Biochemist: The target is a glutaredoxin from Lactobacillales, a small redox protein, and the binder is a nanobody, numbered sequentially along its chain.

Target: MNEKTLYFSSLCPDTVPFKAAMERLGVTAREVDITASMRNLKEFLRLRDNEAVFTPRKEQGMVGVPCLVYGGDYIFEVSDLEERFAN

Starting nanobody: EVQLVESGGGLVQPGGSLRLSCAASGRGFTVVFMGWYRQAPGKGRELVAGILVDINATGYADSVKGRFTISRDNAKNTLYLQMNSLRPEDTAVYYCAFIVTVLINGVDKFMLYWGQGTLVTVSS

Structure prediction before any mutation:
């Protein structure tokens, strides 16, 4: 039922470990590389600019990717992926 | 660290033109995205125009297409916004924003830096 969307950039150093953790946990998602097109960037920025969950990352000057969106949940860290999806 | 400084704002009549500049300084960074945002009184920041450096792609907000032109000077790490046919609704503080990869304490980070903003007022 719930669709998963991964916002990431191939140019972001955190992408590789985050995707590796998703693969290890069997988690798949629609992939949106925010630096592969202006359309993708605009899609992500709509979330970043409007969702309060991004505030800590905005305050630290971080872009806020990788970010897995699943239902109403926003997952930014490998440890949170493991907590949510580990059996 | 990366620092961004905007210039070129001011008061202009409707139909007029302004050119904004944004100079980036610092060490140990690679630019991924360069863009202009604006914030009108009482509103959130909105993306006006941007460049994705790796693929050399540009994009504009619908409200400025055909009137604004984004460009850059790679040798100087400088971003420009040419604003033509200005309207009162273009009145805002304009911010440049860079997404970079940058070394911070020996670790590569994916960061968004902002300038302090430059005011554009379009009024009779």
């Amino acid at each position: 039922m719930n669709e998963k969307t991964l916002y990431f950039s191939s140019l972001c150093p955190d992408t590789v470990p985050f995707k590796a953790a998703m693969e290890r946990l069997g988690v798949t998602a629609r992939e949106v590389d925010i630096t592969a097109s202006m359309r993708n960037l605009k899609e992500f920025l709509r979330l970043r600019d409007n969702e309060a969950v991004f505030t800590p990352r905005k305050e630290q000057g971080m872009v806020g990717v990788p970010c897995l969106v699943y239902g109403g949940d926003y997952i930014f860290e490998v440890s949170d992926l493991e907590e949510r999806f580990a059996n | 660290e990366v620092q961004l400084v905007e210039s070129g704002g001011g008061l202009v009549q409707p139909g007029g033109s302004l050119r904004l500049s944004c100079a980036a300084s610092g060490r140990g960074f690679t630019v991924v995205f360069m863009g202009w945002y604006r914030q009108a009184p009482g509103k959130g920041r909105e993306l006006v125009a941007g460049i994705l450096v790796d693929i050399n792609a540009t994009g504009y907000a619908d409200s400025v297409k055909g009137r604004f032109t984004i460009s850059r000077d790679n040798a100087k790490n400088t971003l420009y916004l040419q604003m033509n046919s200005l309207r009162p609704e273009d009145t805002a503080v304009y911010y440049c924003a860079f997404i970079v990869t940058v070394l911070i304490n020996g670790v590569d980070k994916f960061m968004l830096y902002w300038g302090q903003g430059t005011l554009v007022t379009v009024s009779s």

Where is the site?

Structural biologist: It spans the target's loop residues S9 to P13, I34 to S37 and G61 to V65, plus helical M38, L41 and K42. Every structure and binding effect here is a computational prediction, not a measurement.

Biochemist: Each step modifies the working design, the best so far. In the binder's CDR2, L52 lies against target T35, S37 and M38, and D54 grazes target L11. Before I order L52H with D54M, are they predicted to hurt binding?

Structural biologist: Yes, badly. No reliable complex emerges. Histidine may be too polar here, but either replacement could be responsible.

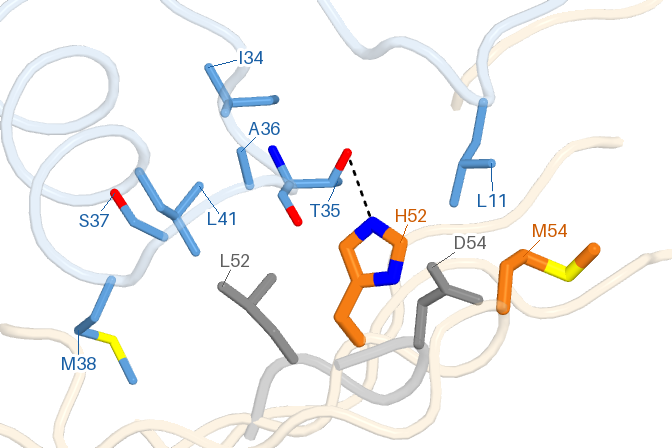
L52H and D54M near target L11, T35 and M38, with old side chains gray, new ones orange and target residues blue. In every panel, a dashed line is a polar contact in that particular model; the text counts only contacts that most of the models share.

Biochemist: Binder I55 contacts target A36, and L112 in CDR3 forms a backbone hydrogen bond with target G61. True or false: I55V with L112M would favor predicted binding.

Structural biologist: True, and both are carried forward. V55 only brushes T35 and A36, M112 keeps the bond, and binder L52 gains target L41. CDR2 may settle more comfortably, though neither replacement can be credited alone.

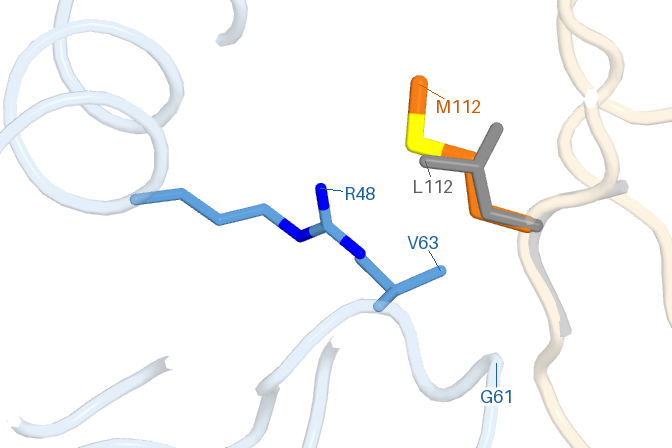
L112M beside target R48, G61 and V63.

Biochemist: Binder G59 just reaches target M38. How would G59P change the modelled engagement?

Structural biologist: It weakens it sharply. Proline presses on M38, and binder Y37 and M112 gain target L45, but L52 loses L41 and binder Y60 loses its backbone hydrogen bond to target K42. The rigid ring probably distorts this stretch.

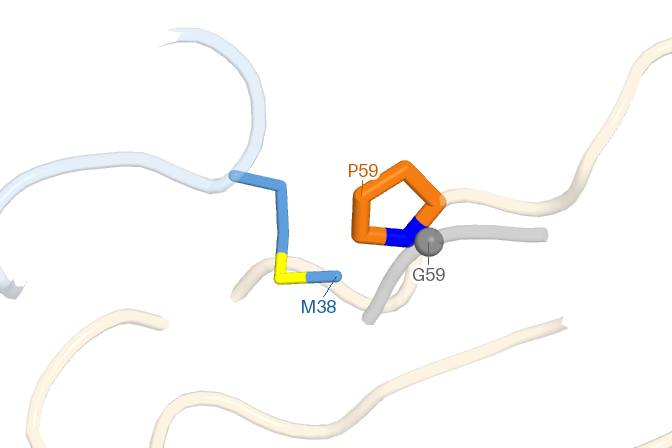
G59P next to target M38.

Biochemist: In CDR3, I99 touches target V63. F110 nestles among target S9, L11, C12, V63 and V65, with a backbone bond to V63. Does I99V with F110E compromise predicted recognition?

Structural biologist: Yes, severely, leaving no credible pose. Burying a carboxylate in that largely nonpolar pocket is the likely cost, although the shorter valine may contribute.

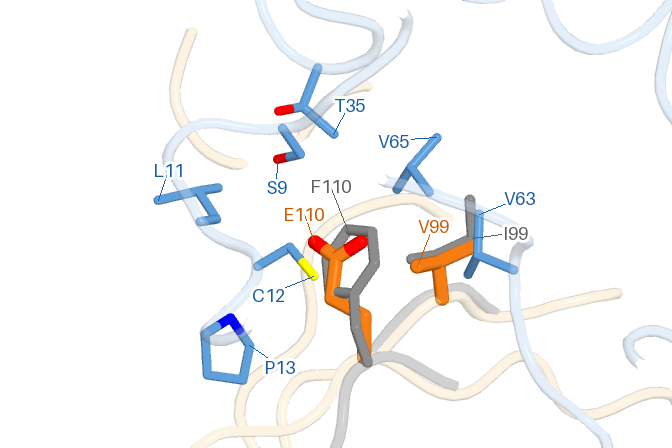
F110E and I99V laid onto the working design's pose, near target L11, C12, V63 and V65.

Biochemist: Binder G50 skims target M38, and M111 rests on target G61 and M62. Is predicted binding enhanced by G50E with M111S?

Structural biologist: No, greatly diminished, and the binder cannot be placed with confidence. Glutamate may crowd M38 while serine gives up nonpolar surface, but their effects can't be separated.

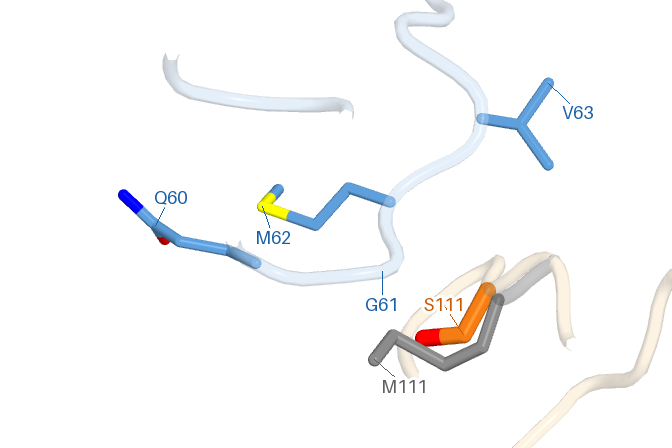
M111S beside target Q60, G61 and M62.

Biochemist: V32 in CDR1 contacts target L11 and T35, while T101 in CDR3 hardly reaches L11. Would you expect V32A with T101V to hurt binding?

Structural biologist: No, they're predicted to help, and both join the working design. A32 eases away from L11 and T35, while V101 settles against L11. Trading a hydroxyl for a methyl plausibly suits that leucine, and alanine may make room.

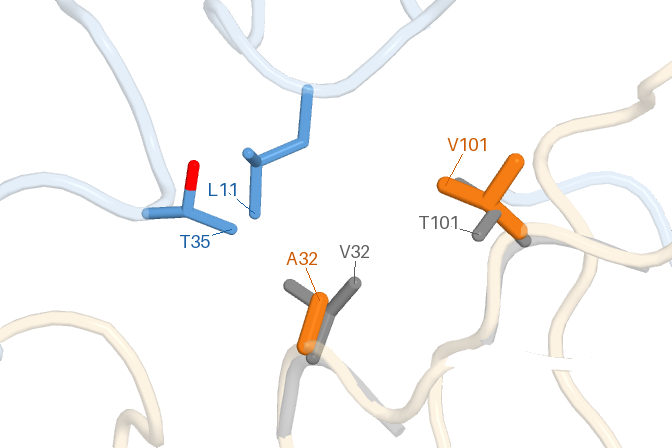
V32A and T101V near target L11 and T35.

Biochemist: Binder F33 leans on target L41, and F110 fills its pocket. True or false: F33V with F110Y would favor modelled binding.

Structural biologist: False; they strongly disfavor it. Y110 keeps the pocket contacts and hydrogen-bonds to target S9, but V33 scarcely reaches T35 and L41. Lost packing at 33, or the cost of burying a hydroxyl, could outweigh the new bond.

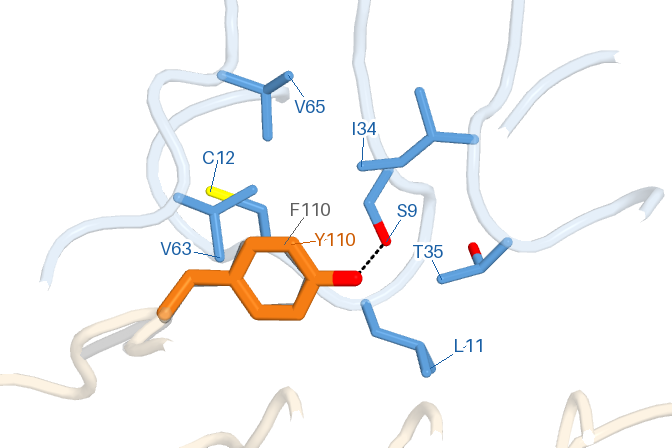
F110Y among target S9, L11, C12, V63 and V65.

Biochemist: Take the binder's I99 and F110 again, both touching target V63. How would I99Q with F110W change predicted engagement?

Structural biologist: It weakens it drastically, and no dependable pose remains. Tryptophan may overfill the pocket, and glutamine brings a polar amide to a greasy spot. Either might suffice.

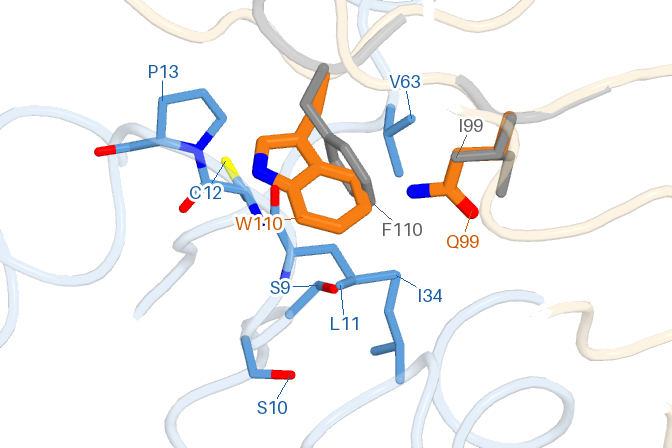
F110W and I99Q laid onto the working design's pose, near target S9, L11, C12 and V63.

Biochemist: Binder F110 spans the pocket from target S9 and L11 to V65. Does F110I alone compromise predicted recognition?

Structural biologist: Yes, heavily. Isoleucine holds C12, V63 and V65 but misses S9 and L11. A new salt bridge from binder K109 to target D14 doesn't compensate. Being hydrophobic seems insufficient; the pocket apparently suits the ring's reach and flat shape.

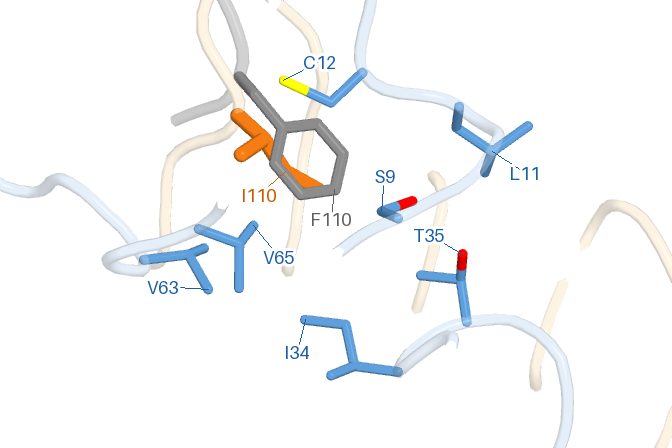
F110I among target S9, L11, C12, V63 and V65.

Biochemist: Binder G50 has only that glancing contact with target M38. Is modelled binding enhanced by G50T?

Structural biologist: No, it's much diminished. Threonine meets M38 and some contacts form elsewhere, but binder L52 loses M38 and V101 loses L11. A side chain here probably intrudes on the space M38 uses, which would also fit the glutamate variant.

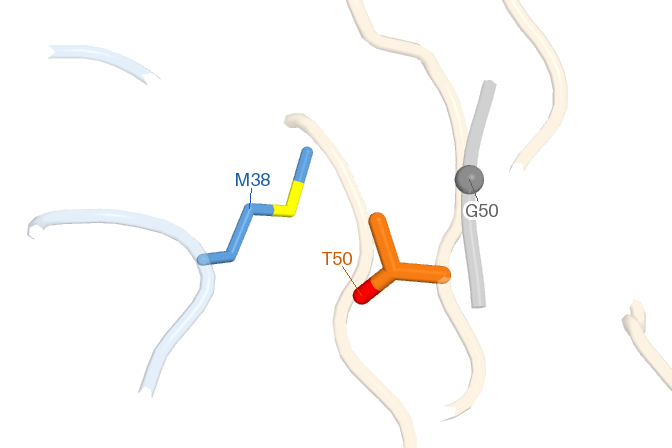
G50T next to target M38.

Biochemist: Binder V101 sits against target L11. Before V101F goes on the order sheet, is it predicted to hurt binding?

Structural biologist: Yes, substantially. The new ring covers target L11, C12 and P13, but binder F110 loses L11. The two rings seem to compete for the same loop.

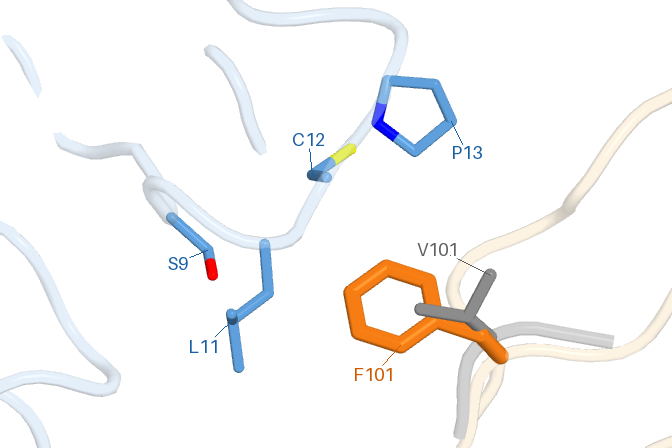
V101F beside target L11, C12 and P13.

Biochemist: Binder I99 contacts just target V63. True or false: I99W would favor predicted binding.

Structural biologist: False; it disfavors it greatly. Tryptophan reaches target I34, L41 and L45 as well, yet F110 again loses L11, and binder K65 comes near the like-charged target K42. The bulk probably shifts the whole fit.

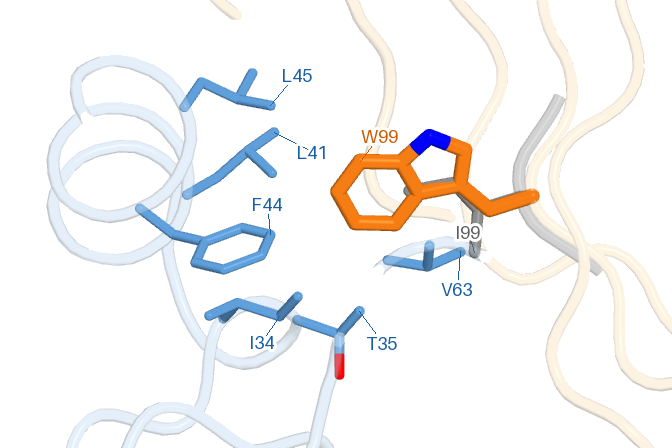
I99W among target I34, L41, L45 and V63.

Biochemist: The binder's V101 and F110 share target L11. How would V101E with F110Y change the computed engagement?

Structural biologist: It weakens it enormously, with no convincing complex. Tyrosine allowed a pose earlier, so I suspect the charge beside L11, though this pairing doesn't prove it.

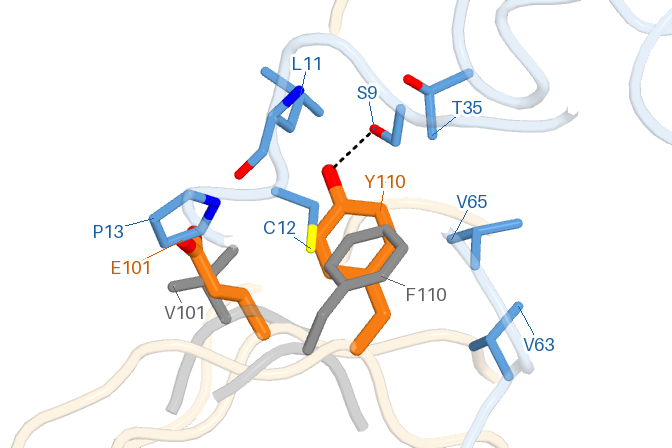
F110Y and V101E near target S9, L11, C12 and V63.

Biochemist: Binder D54 now lies against target L11, and I99 against V63. Does D54L with I99A compromise predicted recognition?

Structural biologist: Yes, markedly. L54 still meets L11, but A99 almost loses V63, and F110 slips off L11. Alanine may leave a gap that loosens CDR3, though the leucine could share the blame.

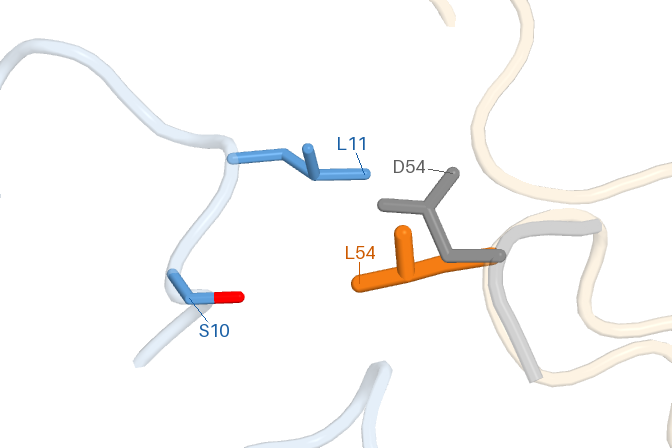
D54L beside target S10 and L11.

Biochemist: Binder M112 holds target G61 through its backbone. Is predicted binding enhanced by M112I?

Structural biologist: No, it's essentially unaltered, so methionine stays. Isoleucine keeps the bond and adds target V63, while V101 loses L11. A main-chain interaction would explain the tolerance.

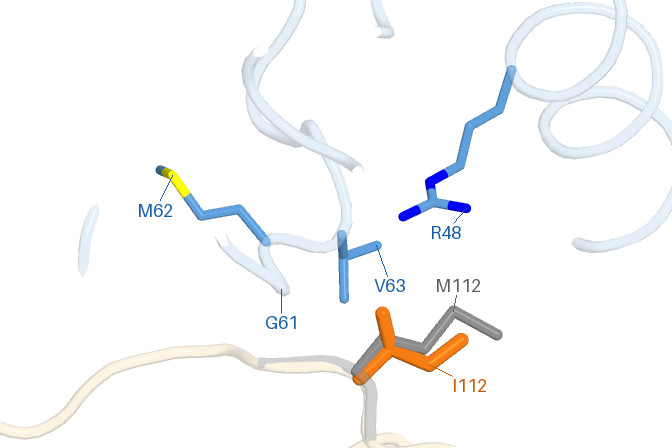
M112I near target R48, G61, M62 and V63.

Biochemist: D108 in CDR3 lightly touches target P13. Before I order D108R, does the prediction say it hurts binding?

Structural biologist: No, it actually helps, and R108 enters the working design. Arginine lies against P13, and framework L47 gains target K42. Its long aliphatic stem probably suits proline. Removing a negative charge near target D14 might help too, though no salt bridge appears.

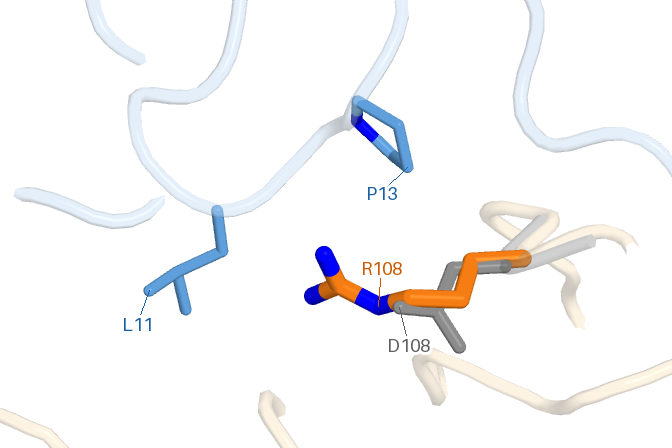
D108R beside target L11 and P13.

Biochemist: Binder I99 still rests on target V63. True or false: I99R would favor modelled binding.

Structural biologist: False; it's far worse, with no trustworthy pose. A long, charged side chain is probably hard to accommodate in these nonpolar surroundings.

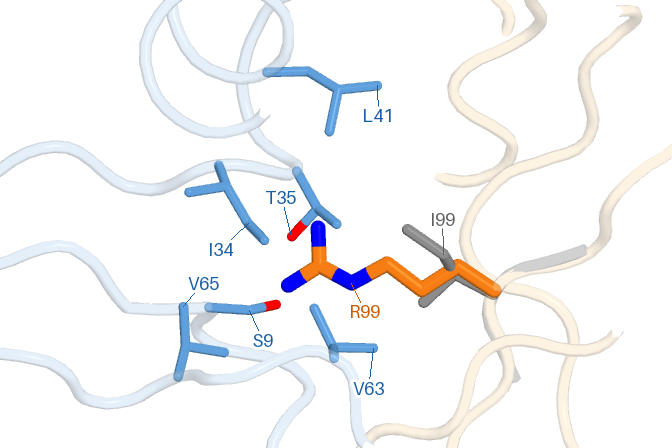
I99R laid onto the working design's pose, near target I34, L41, V63 and V65.

Biochemist: Binder L52 covers target T35, S37 and M38, and M112 bonds to G61. How would L52M with M112I change predicted engagement?

Structural biologist: They leave it about the same, and neither is kept. M52 adds target A36, and I112 adds V63 while retaining the bond. Since M112I alone is neutral, methionine seems a fair substitute for leucine.

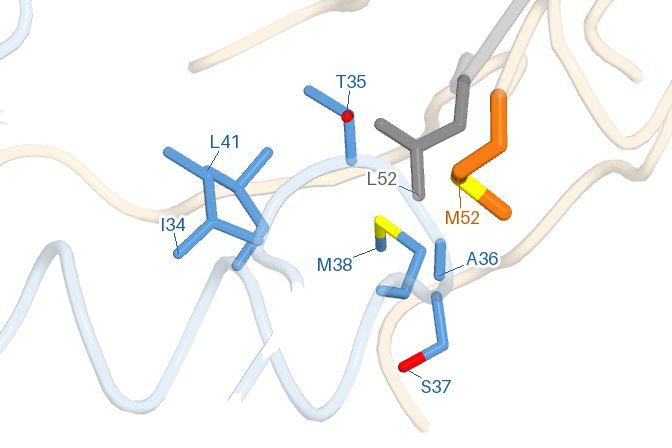
L52M near target T35, A36, S37 and M38.

Biochemist: Binder L52 keeps those same neighbors, T35, S37 and M38. Does L52Y compromise predicted recognition?

Structural biologist: No, it's essentially unaffected, and leucine stays. Tyrosine adds target A36 and L41 and hydrogen-bonds to the M38 backbone. There seems to be room here, but the contacts don't explain why nothing is gained.

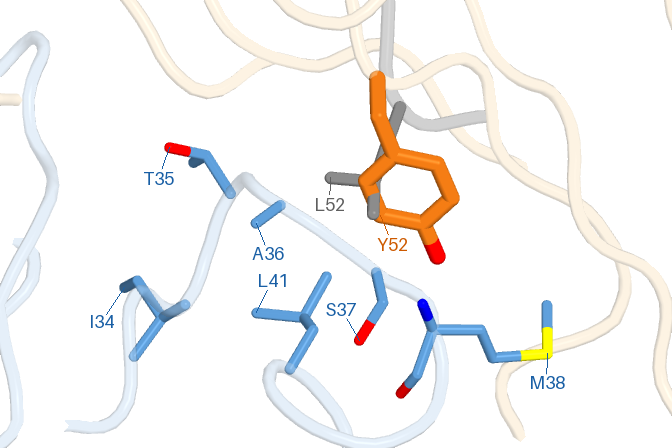
L52Y near target T35, A36, M38 and L41.

Biochemist: Which design comes out best overall?

Structural biologist: The one carrying V32A, I55V, T101V, D108R and L112M. Its predicted binding is far better than the start's, and its interface is modelled confidently.

Final nanobody: EVQLVESGGGLVQPGGSLRLSCAASGRGFTVAFMGWYRQAPGKGRELVAGILVDVNATGYADSVKGRFTISRDNAKNTLYLQMNSLRPEDTAVYYCAFIVVVLINGVRKFMMYWGQGTLVTVSS

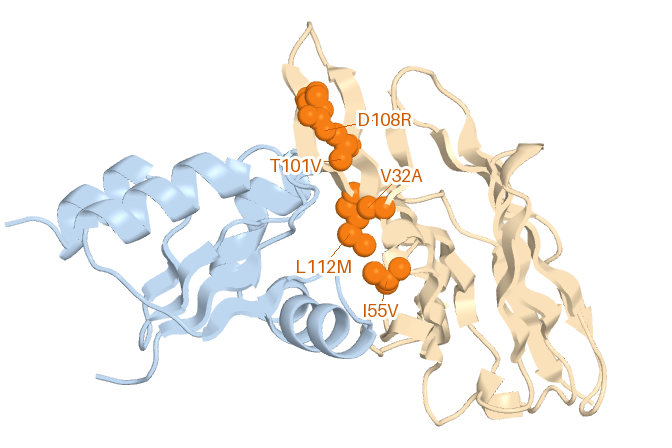
The whole final complex, with the target pale blue, the binder pale orange and side chains that differ from the start as orange spheres.

Biochemist: So what does this target want from a binder?

Structural biologist: The predictions favor a closely fitted, mostly nonpolar CDR3. Keep binder F110 in the pocket of target S9, L11, C12, V63 and V65, with medium-sized I99 against V63. They favor arginine at 108 against P13 and, as a pair, small A32 and V101 near L11. Binder M111 covers target G61 and M62, while 112 bonds through its backbone and accepts methionine or isoleucine.

Across the site, keep binder F33 on target L41 and Y60's backbone bond to K42. Position 52 takes leucine, methionine or tyrosine over T35 to M38, and glycine is favored at 50 and 59. Avoid charge at 99, 101 and 110, large rings at 99 and 101, and anything that pulls F110 off L11. Extra contacts repeatedly fail to improve predicted binding when they displace existing ones.